A leucine on one helix of the mitomycin resistance protein from Pseudomonadota lay at the centre of the site covered by a designed antibody Fv, with a short loop and charged residues nearby. Every structure and binding outcome described here was computed rather than measured.

Target: MHPAKVDRAHLLRLTDLPNVGPACEKDLQQIGCRMPAQLHGRDAYDMYAQLCLRTGVTHDPCVIDVFLSLVRFMQGEPARNWWDFSAERKATLAAERTGTRATAPPPGRRVANTSTSTGASSDGKHRP

Starting design: VH: QVQLVQSGAEVKKPGASVKVSCKASGYDFILYPINWMRQAPGQGLEWMGWIFPLRRRTKYADKFQGRVTFTLDTSISTAYMELSRLRSDDTAVYYCARSPENSGGAFAYWGQGTLVTVSS VL: DVVMTQSPLSLPVTLGQPASISCRSSQSLVNSNGNTLLHWYLQKPGQSPQLLIYKVSNRASGVPDRFSGSGSGTDFTLKISRVEAEDVGVYYCMQMYEGSGTFGQGTKLEIK

Backbone model:
Amino acid sequence: MHPAKVDRAHLLRLTDLPNVGPACEKDLQQIGCRMPAQLHGRDAYDMYAQLCLRTGVTHDPCVIDVFLSLVRFMQGEPARNWWDFSAERKATLAAERTGTRATAPPPGRRVANTSTSTGASSDGKHRP
Amino acid sequence: QVQLVQSGAEVKKPGASVKVSCKASGYDFILYPINWMRQAPGQGLEWMGWIFPLRRRTKYADKFQGRVTFTLDTSISTAYMELSRLRSDDTAVYYCARSPENSGGAFAYWGQGTLVTVSS
Amino acid sequence: DVVMTQSPLSLPVTLGQPASISCRSSQSLVNSNGNTLLHWYLQKPGQSPQLLIYKVSNRASGVPDRFSGSGSGTDFTLKISRVEAEDVGVYYCMQMYEGSGTFGQGTKLEIK
């Protein structure tokens, strides 16, 4: 569902969540998420790893951005477009590649997605 | 070009541990799991499990649970398999392998194998 | 856990003749998204295994079209339309259902 149309009081199915269409719904079901409540306490990066392992597909990393938007929304943050998370995801992956543990961002703080980051210009918007 | 290069052959006594390395190149190491297999002399292939570098998620085959540990060093794109409390029936060639995109977990890329001999 | 059973375990073949190898799983390998994660490997003497067929019927890069895979559910077949000398080795089926792997016992193909 488009983030602007999400109603937090009426989360009955996965497609009621921000950025979730039919393909994303299938992805979530494959990793054991059948209802919105099952996203509580999940980690977006672990969800991505689990999806890749279960499907045998190396998914586009922008799927992490969608999962970040879902996990943060279920923590009480506003519904946001998935591409607002691309800069955060790229920084976290860069830290993982070096073995350096990234510092967790402060809770409830919204990080502006800047077009100066190479991730902001990514074509990884292939979502249902 | 994807390559997996393993450490050299090892000879161990029963009760020891062995650590086999698998150095990866030619791809984004953190986005693909590394699978481990073994093959005892004259025997078939056995799947031991995998490690996904992102969040270091692991799965171990039930037979090896409690004796095998998968680790990695992402700064040098290297995965490790450590097998403890070795027995003579752990004598095998050990392989690391990786699947290509969209293959359904098929292993298109294999290391050259590492012979581990366990003898008294 | 899923058990994979191959037959025959030994397969002597005359050059130029067809060969067929069966693989059976103890349960359906069709996952919730309709994919069947059943793969075939060839291990030539003294070499690491090499991928032949992935997801039942897809030939891996560089695999000749005399190799084909088929099957569904629990029953799978690898066929070689005309056996060549380079096809000698041990053939394995392998499943990756739900992220857990299992190999068949292997089928040793030899030239008579």
């Amino acid at each position: 569902m488009h983030p602007a149309k999400v109603d937090r009081a009426h989360l009955l199915r996965l497609t009621d969540l921000p950025n979730v269409g039919p393909a994303c719904e299938k992805d979530l079901q494959q990793i054991g998420c059948r209802m919105p409540a099952q996203l509580h306490g999940r980690d977006a990066y672990d969800m991505y790893a689990q999806l890749c392992l279960r499907t045998g597909v190396t998914h586009d990393p922008c799927v992490i951005d969608v999962f970040l938007s879902l996990v943060r929304f279920m923590q009480g943050e506003p519904a946001r477009n998935w591409w607002d998370f691309s800069a955060e995801r790229k920084a976290t992956l860069a830290a993982e590649r070096t073995g350096t543990r990234a510092t967790a961002p402060p809770p409830g703080r919204r990080v502006a997605n800047t077009s100066t980051s190479t991730g902001a210009s990514s074509d990884g918007k292939h979502r249902p | 070009q994807v390559q997996l290069v393993q450490s050299g052959a090892e000879v161990k006594k029963p009760g020891a541990s062995v650590k086999v390395s698998c150095k990866a190149s030619g791809y984004d190491f953190i986005l693909y799991p590394i699978n481990w297999m073994r093959q005892a002399p004259g025997q078939g292939l056995e799947w031991m499990g995998w490690i996904f570098p992102l969040r270091r998620r692991t799965k171990y085959a039930d037979k090896f649970q409690g004796r095998v540990t998968f680790t990695l060093d992402t700064s040098i794109s290297t995965a490790y398999m450590e097998l403890s409390r070795l027995r003579s029936d752990d004598t095998a060639v050990y392989y690391c392998a990786r699947s290509p995109e969209n293959s359904g977990g098929a292993f298109a890329y294999w290391g050259q194998g590492t012979l581990v001999t366990v003898s008294s | 856990d899923v058990v994979m059973t191959q037959s025959p375990l030994s397969l002597p073949v005359t050059l130029g003749q067809p060969a067929s190898i069966s693989c059976r799983s103890s349960q359906s390998l069709v996952n919730s998204n309709g994919n069947t994660l059943l793969h075939w490997y060839l291990q030539k003497p003294g070499q690491s295994p090499q991928l032949l067929i992935y997801k039942v019927s897809n030939r891996a890069s560089g695999v000749p079209d005399r190799f084909s895979g088929s099957g569904s559910g629990t029953d799978f077949t690898l066929k070689i339309s005309r056996v060549e000398a380079e096809d000698v080795g041990v053939y394995y089926c392998m499943q990756m259902y739900e992220g857990s792997g299992t190999f068949g016992q292997g089928t040793k193909l030899e030239i008579k």

Residues are numbered sequentially along each chain. That leucine, target Leu53, was enclosed by heavy Pro33, Trp50 and Phe52. Heavy Ile30 and Leu54 rested against target Leu93, while salt bridges joined heavy Asp28 to target Arg97 and light Glu98 to target Arg54.

The first variant, heavy Phe52Leu with heavy Asn102Gly, was predicted to weaken binding greatly. Phe52 had covered target Ala49, Cys52 and Leu53, whereas Asn102 had only grazed the target loop from Gly56 to Thr58. The variant could not be placed reliably, so its contacts offered no explanation. The starting design was kept.

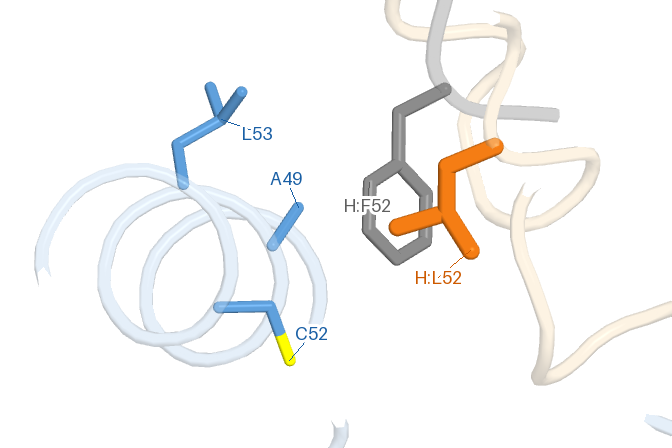
Heavy Phe52Leu is shown beside target Ala49, Cys52 and Leu53, with the old side chain gray, the new one orange and the target residues blue. Throughout, dashed lines are the polar contacts of just the one model drawn; the text counts only contacts that most of the models share.

Light Gly99Arg strengthened predicted binding to the target and gave a new lead. Glycine had scarcely reached target Leu53, but arginine lay against both Leu53 and Arg54. Heavy Leu31 and Asn102 also settled onto target Tyr48 and Val57, respectively. The added packing apparently outweighed the repulsion between neighbouring arginines.

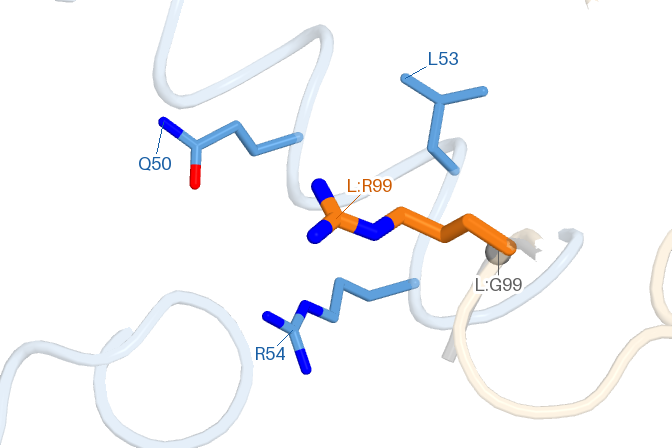
Light Gly99Arg is shown with target Gln50, Leu53 and Arg54.

With heavy Glu101Ser and light Leu37Phe, the antibody was expected to bind the target better. Serine formed a hydrogen bond to the backbone of target Thr58, a residue glutamate had merely brushed. Phenylalanine just reached target Arg54 and Thr55, where leucine had made no lasting contact. Neither substitution could be credited alone, and both were carried forward.

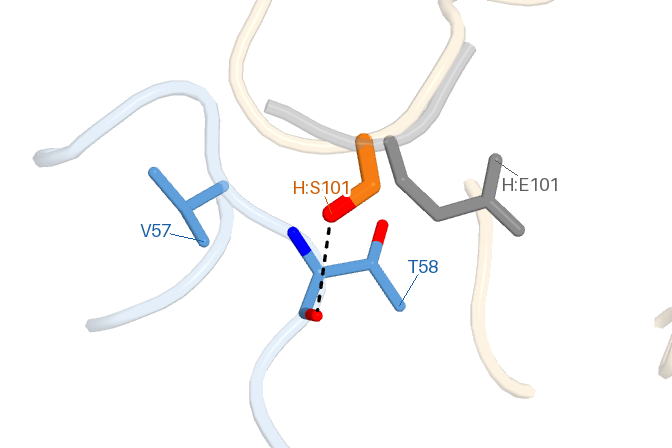
Heavy Glu101Ser is shown with target Val57 and Thr58.

Light Glu98Tyr yielded a variant predicted to grip the target about as firmly as the current lead. The salt bridge to target Arg54 disappeared, tyrosine found no stable partner, and the antibody shifted. The bridge therefore seemed dispensable, as ion pairs competing with water often are. The substitution was not kept.

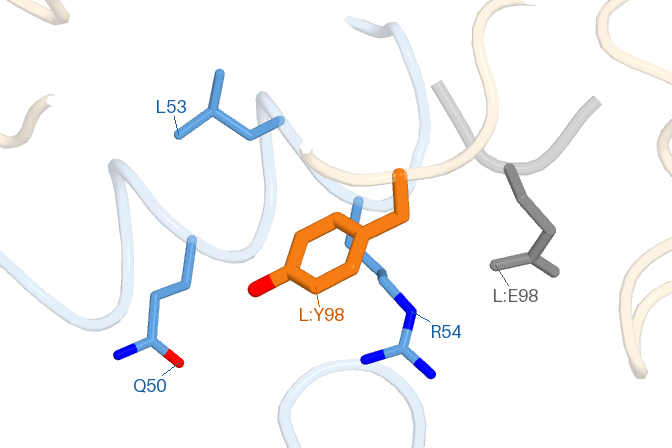
Light Glu98Tyr is shown with target Gln50, Leu53 and Arg54.

Modelling heavy Asn102Phe with light Glu98His suggested poorer binding, and the pair was dropped. Phenylalanine still touched target Val57, but the antibody moved, and heavy residues 102 and 103 lost their backbone hydrogen bonds to target Gly56. Histidine gave up the bridge to target Arg54. Since that loss had been tolerated before, the disturbed heavy loop seemed the likelier cause, although neither substitution was tested alone.

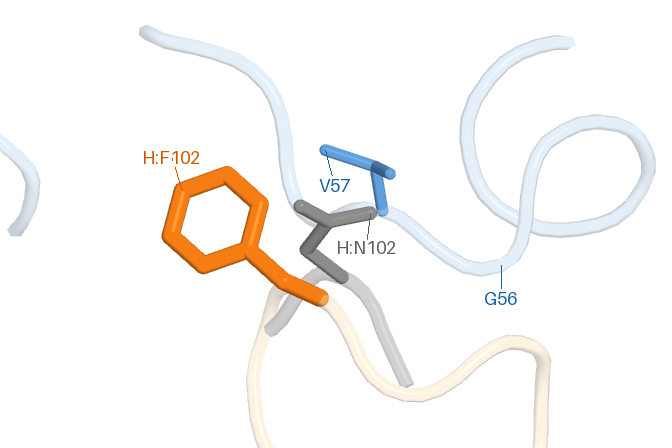
Heavy Asn102Phe is shown with target Gly56 and Val57.

Heavy Ile30Leu with light Arg99Phe had essentially no effect on predicted binding, and the lead stood. Leucine preserved the contacts with target Leu93, Glu96 and Arg97. Phenylalanine covered target Leu53 and Arg54 without charge repulsion, although heavy Gly104 lost its bond to target Gly56. Bulk seemed to matter more than charge at light position 99.

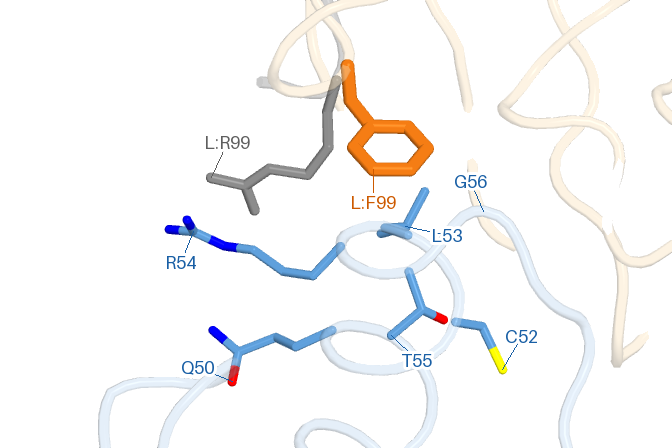
Light Arg99Phe is shown with target Gln50 and Cys52 through Gly56.

Heavy Phe52Leu, now alone, weakened computed binding to the target and was discarded. Leucine retained target Ala49 and Leu53 but no longer reached Cys52. The antibody shifted, separating heavy Ile30, Leu31 and Pro33 from target Leu93, Tyr48 and Leu53, respectively. The broad aromatic ring probably seated this whole hydrophobic surface.

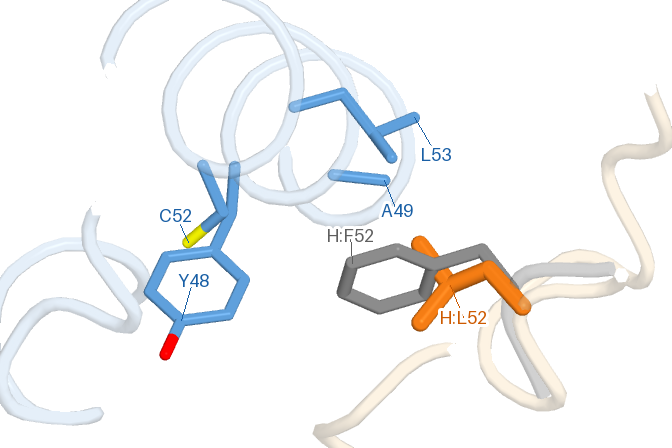
Heavy Phe52Leu is shown with target Tyr48, Ala49, Cys52 and Leu53.

With light Phe37Tyr, the antibody was expected to bind about equally well. Tyrosine turned a glancing contact with target Thr55 into packing and a hydrogen bond to its backbone, while light Asn31 and Ser32 bonded to target Gln30. These bonds may only have repaid the cost of displacing water. Phenylalanine was retained.

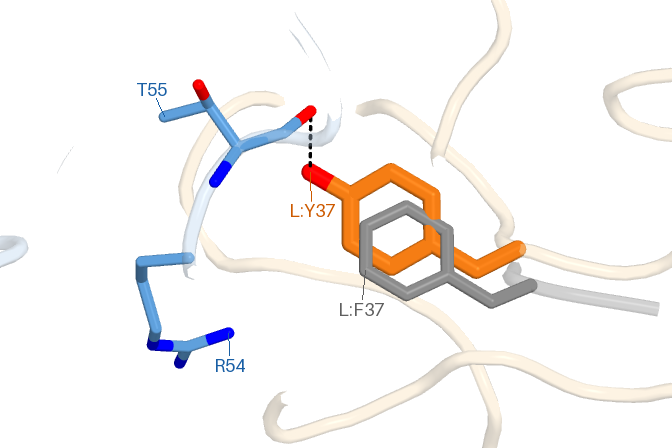
Light Phe37Tyr is shown with target Arg54 and Thr55.

Heavy Asp28Ile with heavy Asn102Gly produced a looser predicted grip than the current lead, which was kept. Isoleucine exchanged the salt bridge to target Arg97 for packing against Arg97 and Asp123. In the shifted complex, heavy residue 102 left target Val57, heavy Ser103 and Gly104 lost their bonds to target Gly56, and heavy Leu31 left target Tyr48. Either substitution could have been responsible.

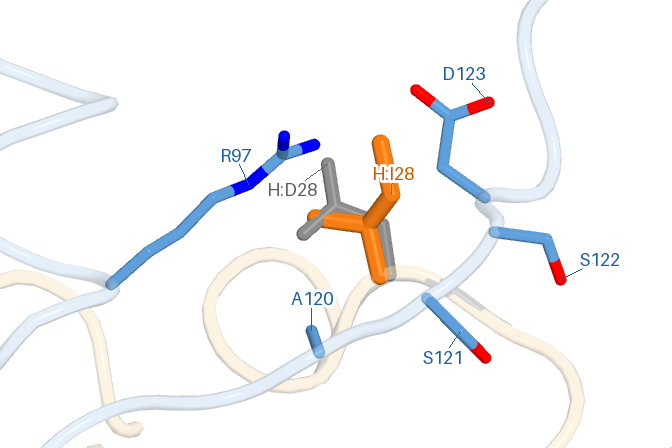
Heavy Asp28Ile is shown with target Arg97 and Ala120 through Asp123, with the old binder laid onto the new pose.

Modelling heavy Tyr32Phe suggested essentially unchanged binding, and tyrosine stayed. The phenylalanine ring rested on target Thr58 as the tyrosine ring had. The hydroxyl group, the only difference between them, therefore appeared to contribute little.

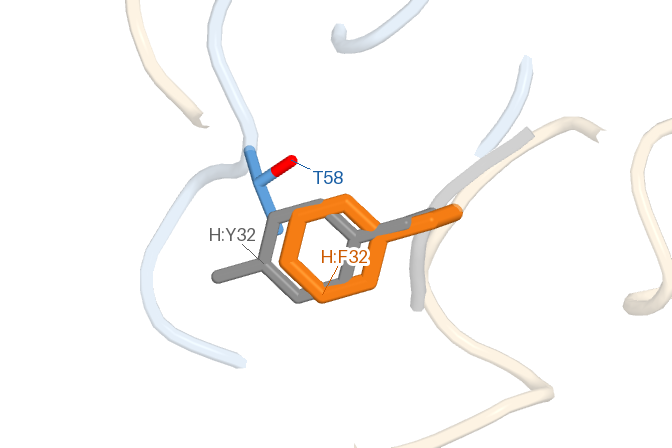
Heavy Tyr32Phe is shown with target Thr58.

Heavy Asn102Gly with light Arg99Gly weakened predicted binding, and neither was adopted. Their packing on target Val57 and Arg54 vanished, and light residue 99 hardly met target Leu53. Heavy Ser103, Gly104 and Leu31 again lost their partners. Reversing the earlier gain probably contributed, and glycine may also have made the heavy loop too flexible.

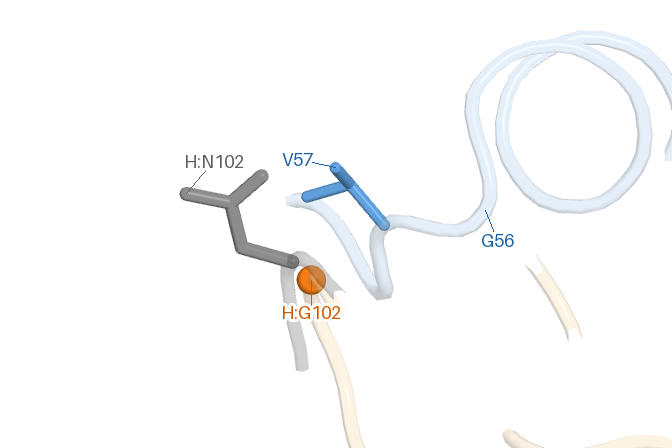
Heavy Asn102Gly is shown with target Gly56 and Val57.

Heavy Tyr32Leu was computed to weaken binding to the target and was set aside. Leucine still lay against target Thr58, but the antibody shifted. The contacts alone did not explain the loss. Because phenylalanine had been tolerated, a flat ring at this position may have helped to hold the antibody in place in a way that a branched side chain could not.

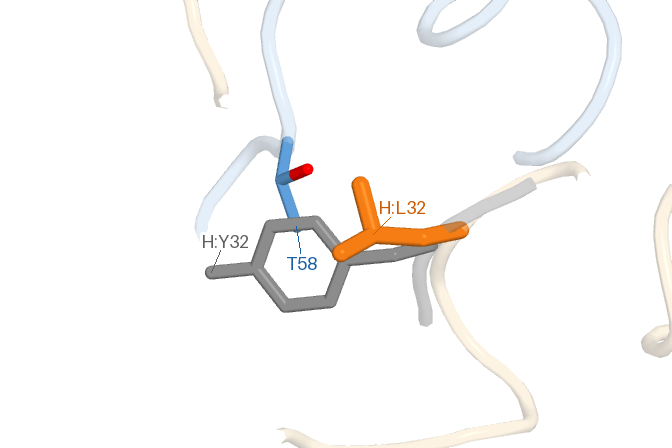
Heavy Tyr32Leu is shown with target Thr58.

With heavy Gly105Asn, the antibody was expected to bind the target better, and this variant became the current lead. Glycine had only skimmed target Gly56, whereas asparagine made a hydrogen bond to the backbone of target Leu53. Light Phe37 also closed onto target Thr55 and Gly56. Carbonyl groups near the end of a helix often lack partners within it, so this spot probably suited an amide side chain, and the tighter packing nearby may have added to the gain.

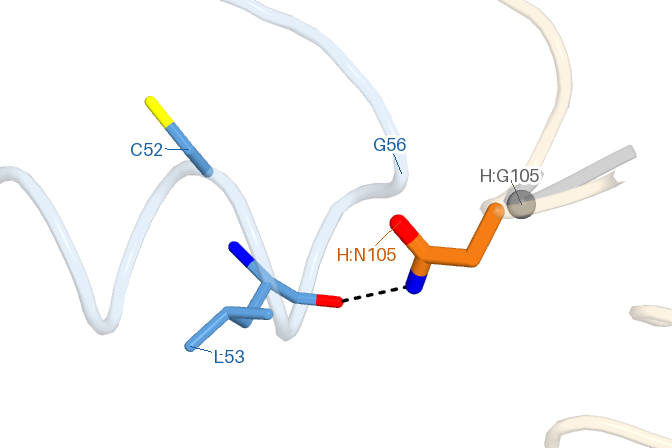
Heavy Gly105Asn is shown with target Cys52, Leu53 and Gly56.

Heavy Ile30Glu with light Asn33Tyr yielded a variant predicted to grip the target less firmly than the current lead, and it was dropped. Glutamate gained a salt bridge to target Arg97 but gave up the packing on target Leu93 and Glu96. Heavy Leu54 also left target Leu93, heavy Arg56 lost its bridge to target Glu96, and light Phe37 left target Gly56. Tyrosine stayed against target Gln30, with its hydrogen bond going instead to the backbone of target Gln29. Placing a charge on a hydrophobic patch was a plausible cause, though the two substitutions were not separated.

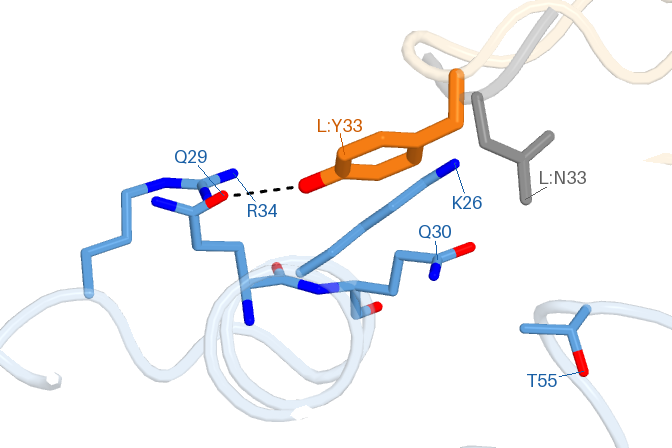
Light Asn33Tyr is shown with target Lys26, Gln29, Gln30, Arg34 and Thr55.

Calculations on heavy Arg57Gly with heavy Asn102Met suggested about the same binding, and the lead stood. Glycine gave up the salt bridge to target Asp46 and the packing on target Gln50, while methionine left target Val57 and only grazed Gly56. Heavy Ser103 and Asn105 lost their hydrogen bonds to the target, and light Phe37 drew away from target Gly56. The contacts did not explain why these losses were tolerated.

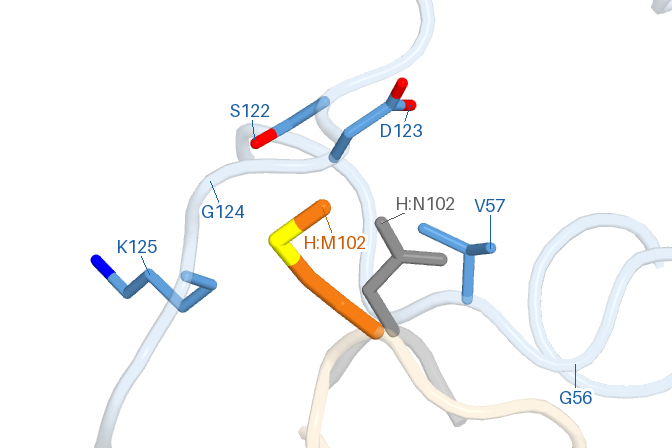
Heavy Asn102Met is shown with target Gly56, Val57 and Ser122 through Lys125.

Heavy Ser101Pro had no appreciable effect on predicted binding and was not kept. In the current lead, serine no longer bonded to target Thr58 and made only faint contact with the loop from Gly56 to Thr58. Proline brushed Thr58 alone, so there was apparently little to lose.

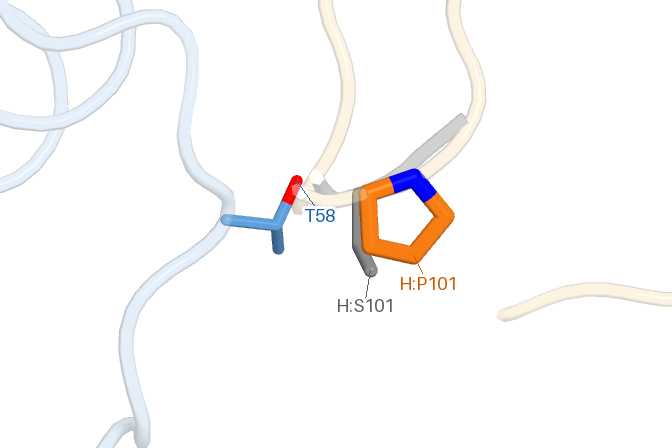
Heavy Ser101Pro is shown with target Thr58.

The best design carried heavy Glu101Ser and Gly105Asn with light Leu37Phe and Gly99Arg. It was predicted to bind far better than the starting design, and its interface was modelled with confidence.

Final design: VH: QVQLVQSGAEVKKPGASVKVSCKASGYDFILYPINWMRQAPGQGLEWMGWIFPLRRRTKYADKFQGRVTFTLDTSISTAYMELSRLRSDDTAVYYCARSPSNSGNAFAYWGQGTLVTVSS VL: DVVMTQSPLSLPVTLGQPASISCRSSQSLVNSNGNTFLHWYLQKPGQSPQLLIYKVSNRASGVPDRFSGSGSGTDFTLKISRVEAEDVGVYYCMQMYERSGTFGQGTKLEIK

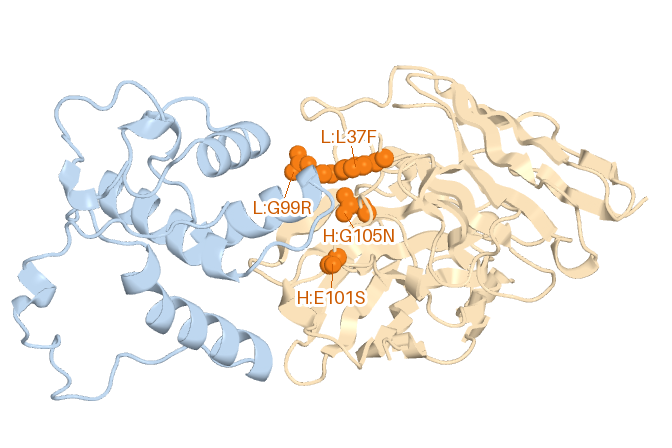
The whole final complex is shown with the target pale blue, the binder pale orange and the side chains that differ from the start as orange spheres.

The predictions favoured a binder that enclosed target Leu53, with an aromatic ring at heavy position 52 alongside heavy Pro33 and Trp50, and a large side chain, arginine or apparently phenylalanine, at light position 99. They also favoured an aromatic ring at heavy position 32 against target Thr58, and asparagine at heavy position 105 within reach of the Leu53 backbone. Heavy Ser101 and light Phe37 helped as a pair, and isoleucine or leucine at heavy position 30 seemed to suit the patch around target Leu93.

The salt bridges from light Glu98 and heavy Arg57 appeared expendable, and extra hydrogen bonds from the light chain brought no clear gain. The predictions argued against leucine in place of the rings at heavy positions 32 and 52, and against glycine at light position 99. Less certainly, because each came with another substitution, they disfavoured isoleucine at heavy position 28, glutamate at heavy position 30, and glycine or phenylalanine at heavy position 102.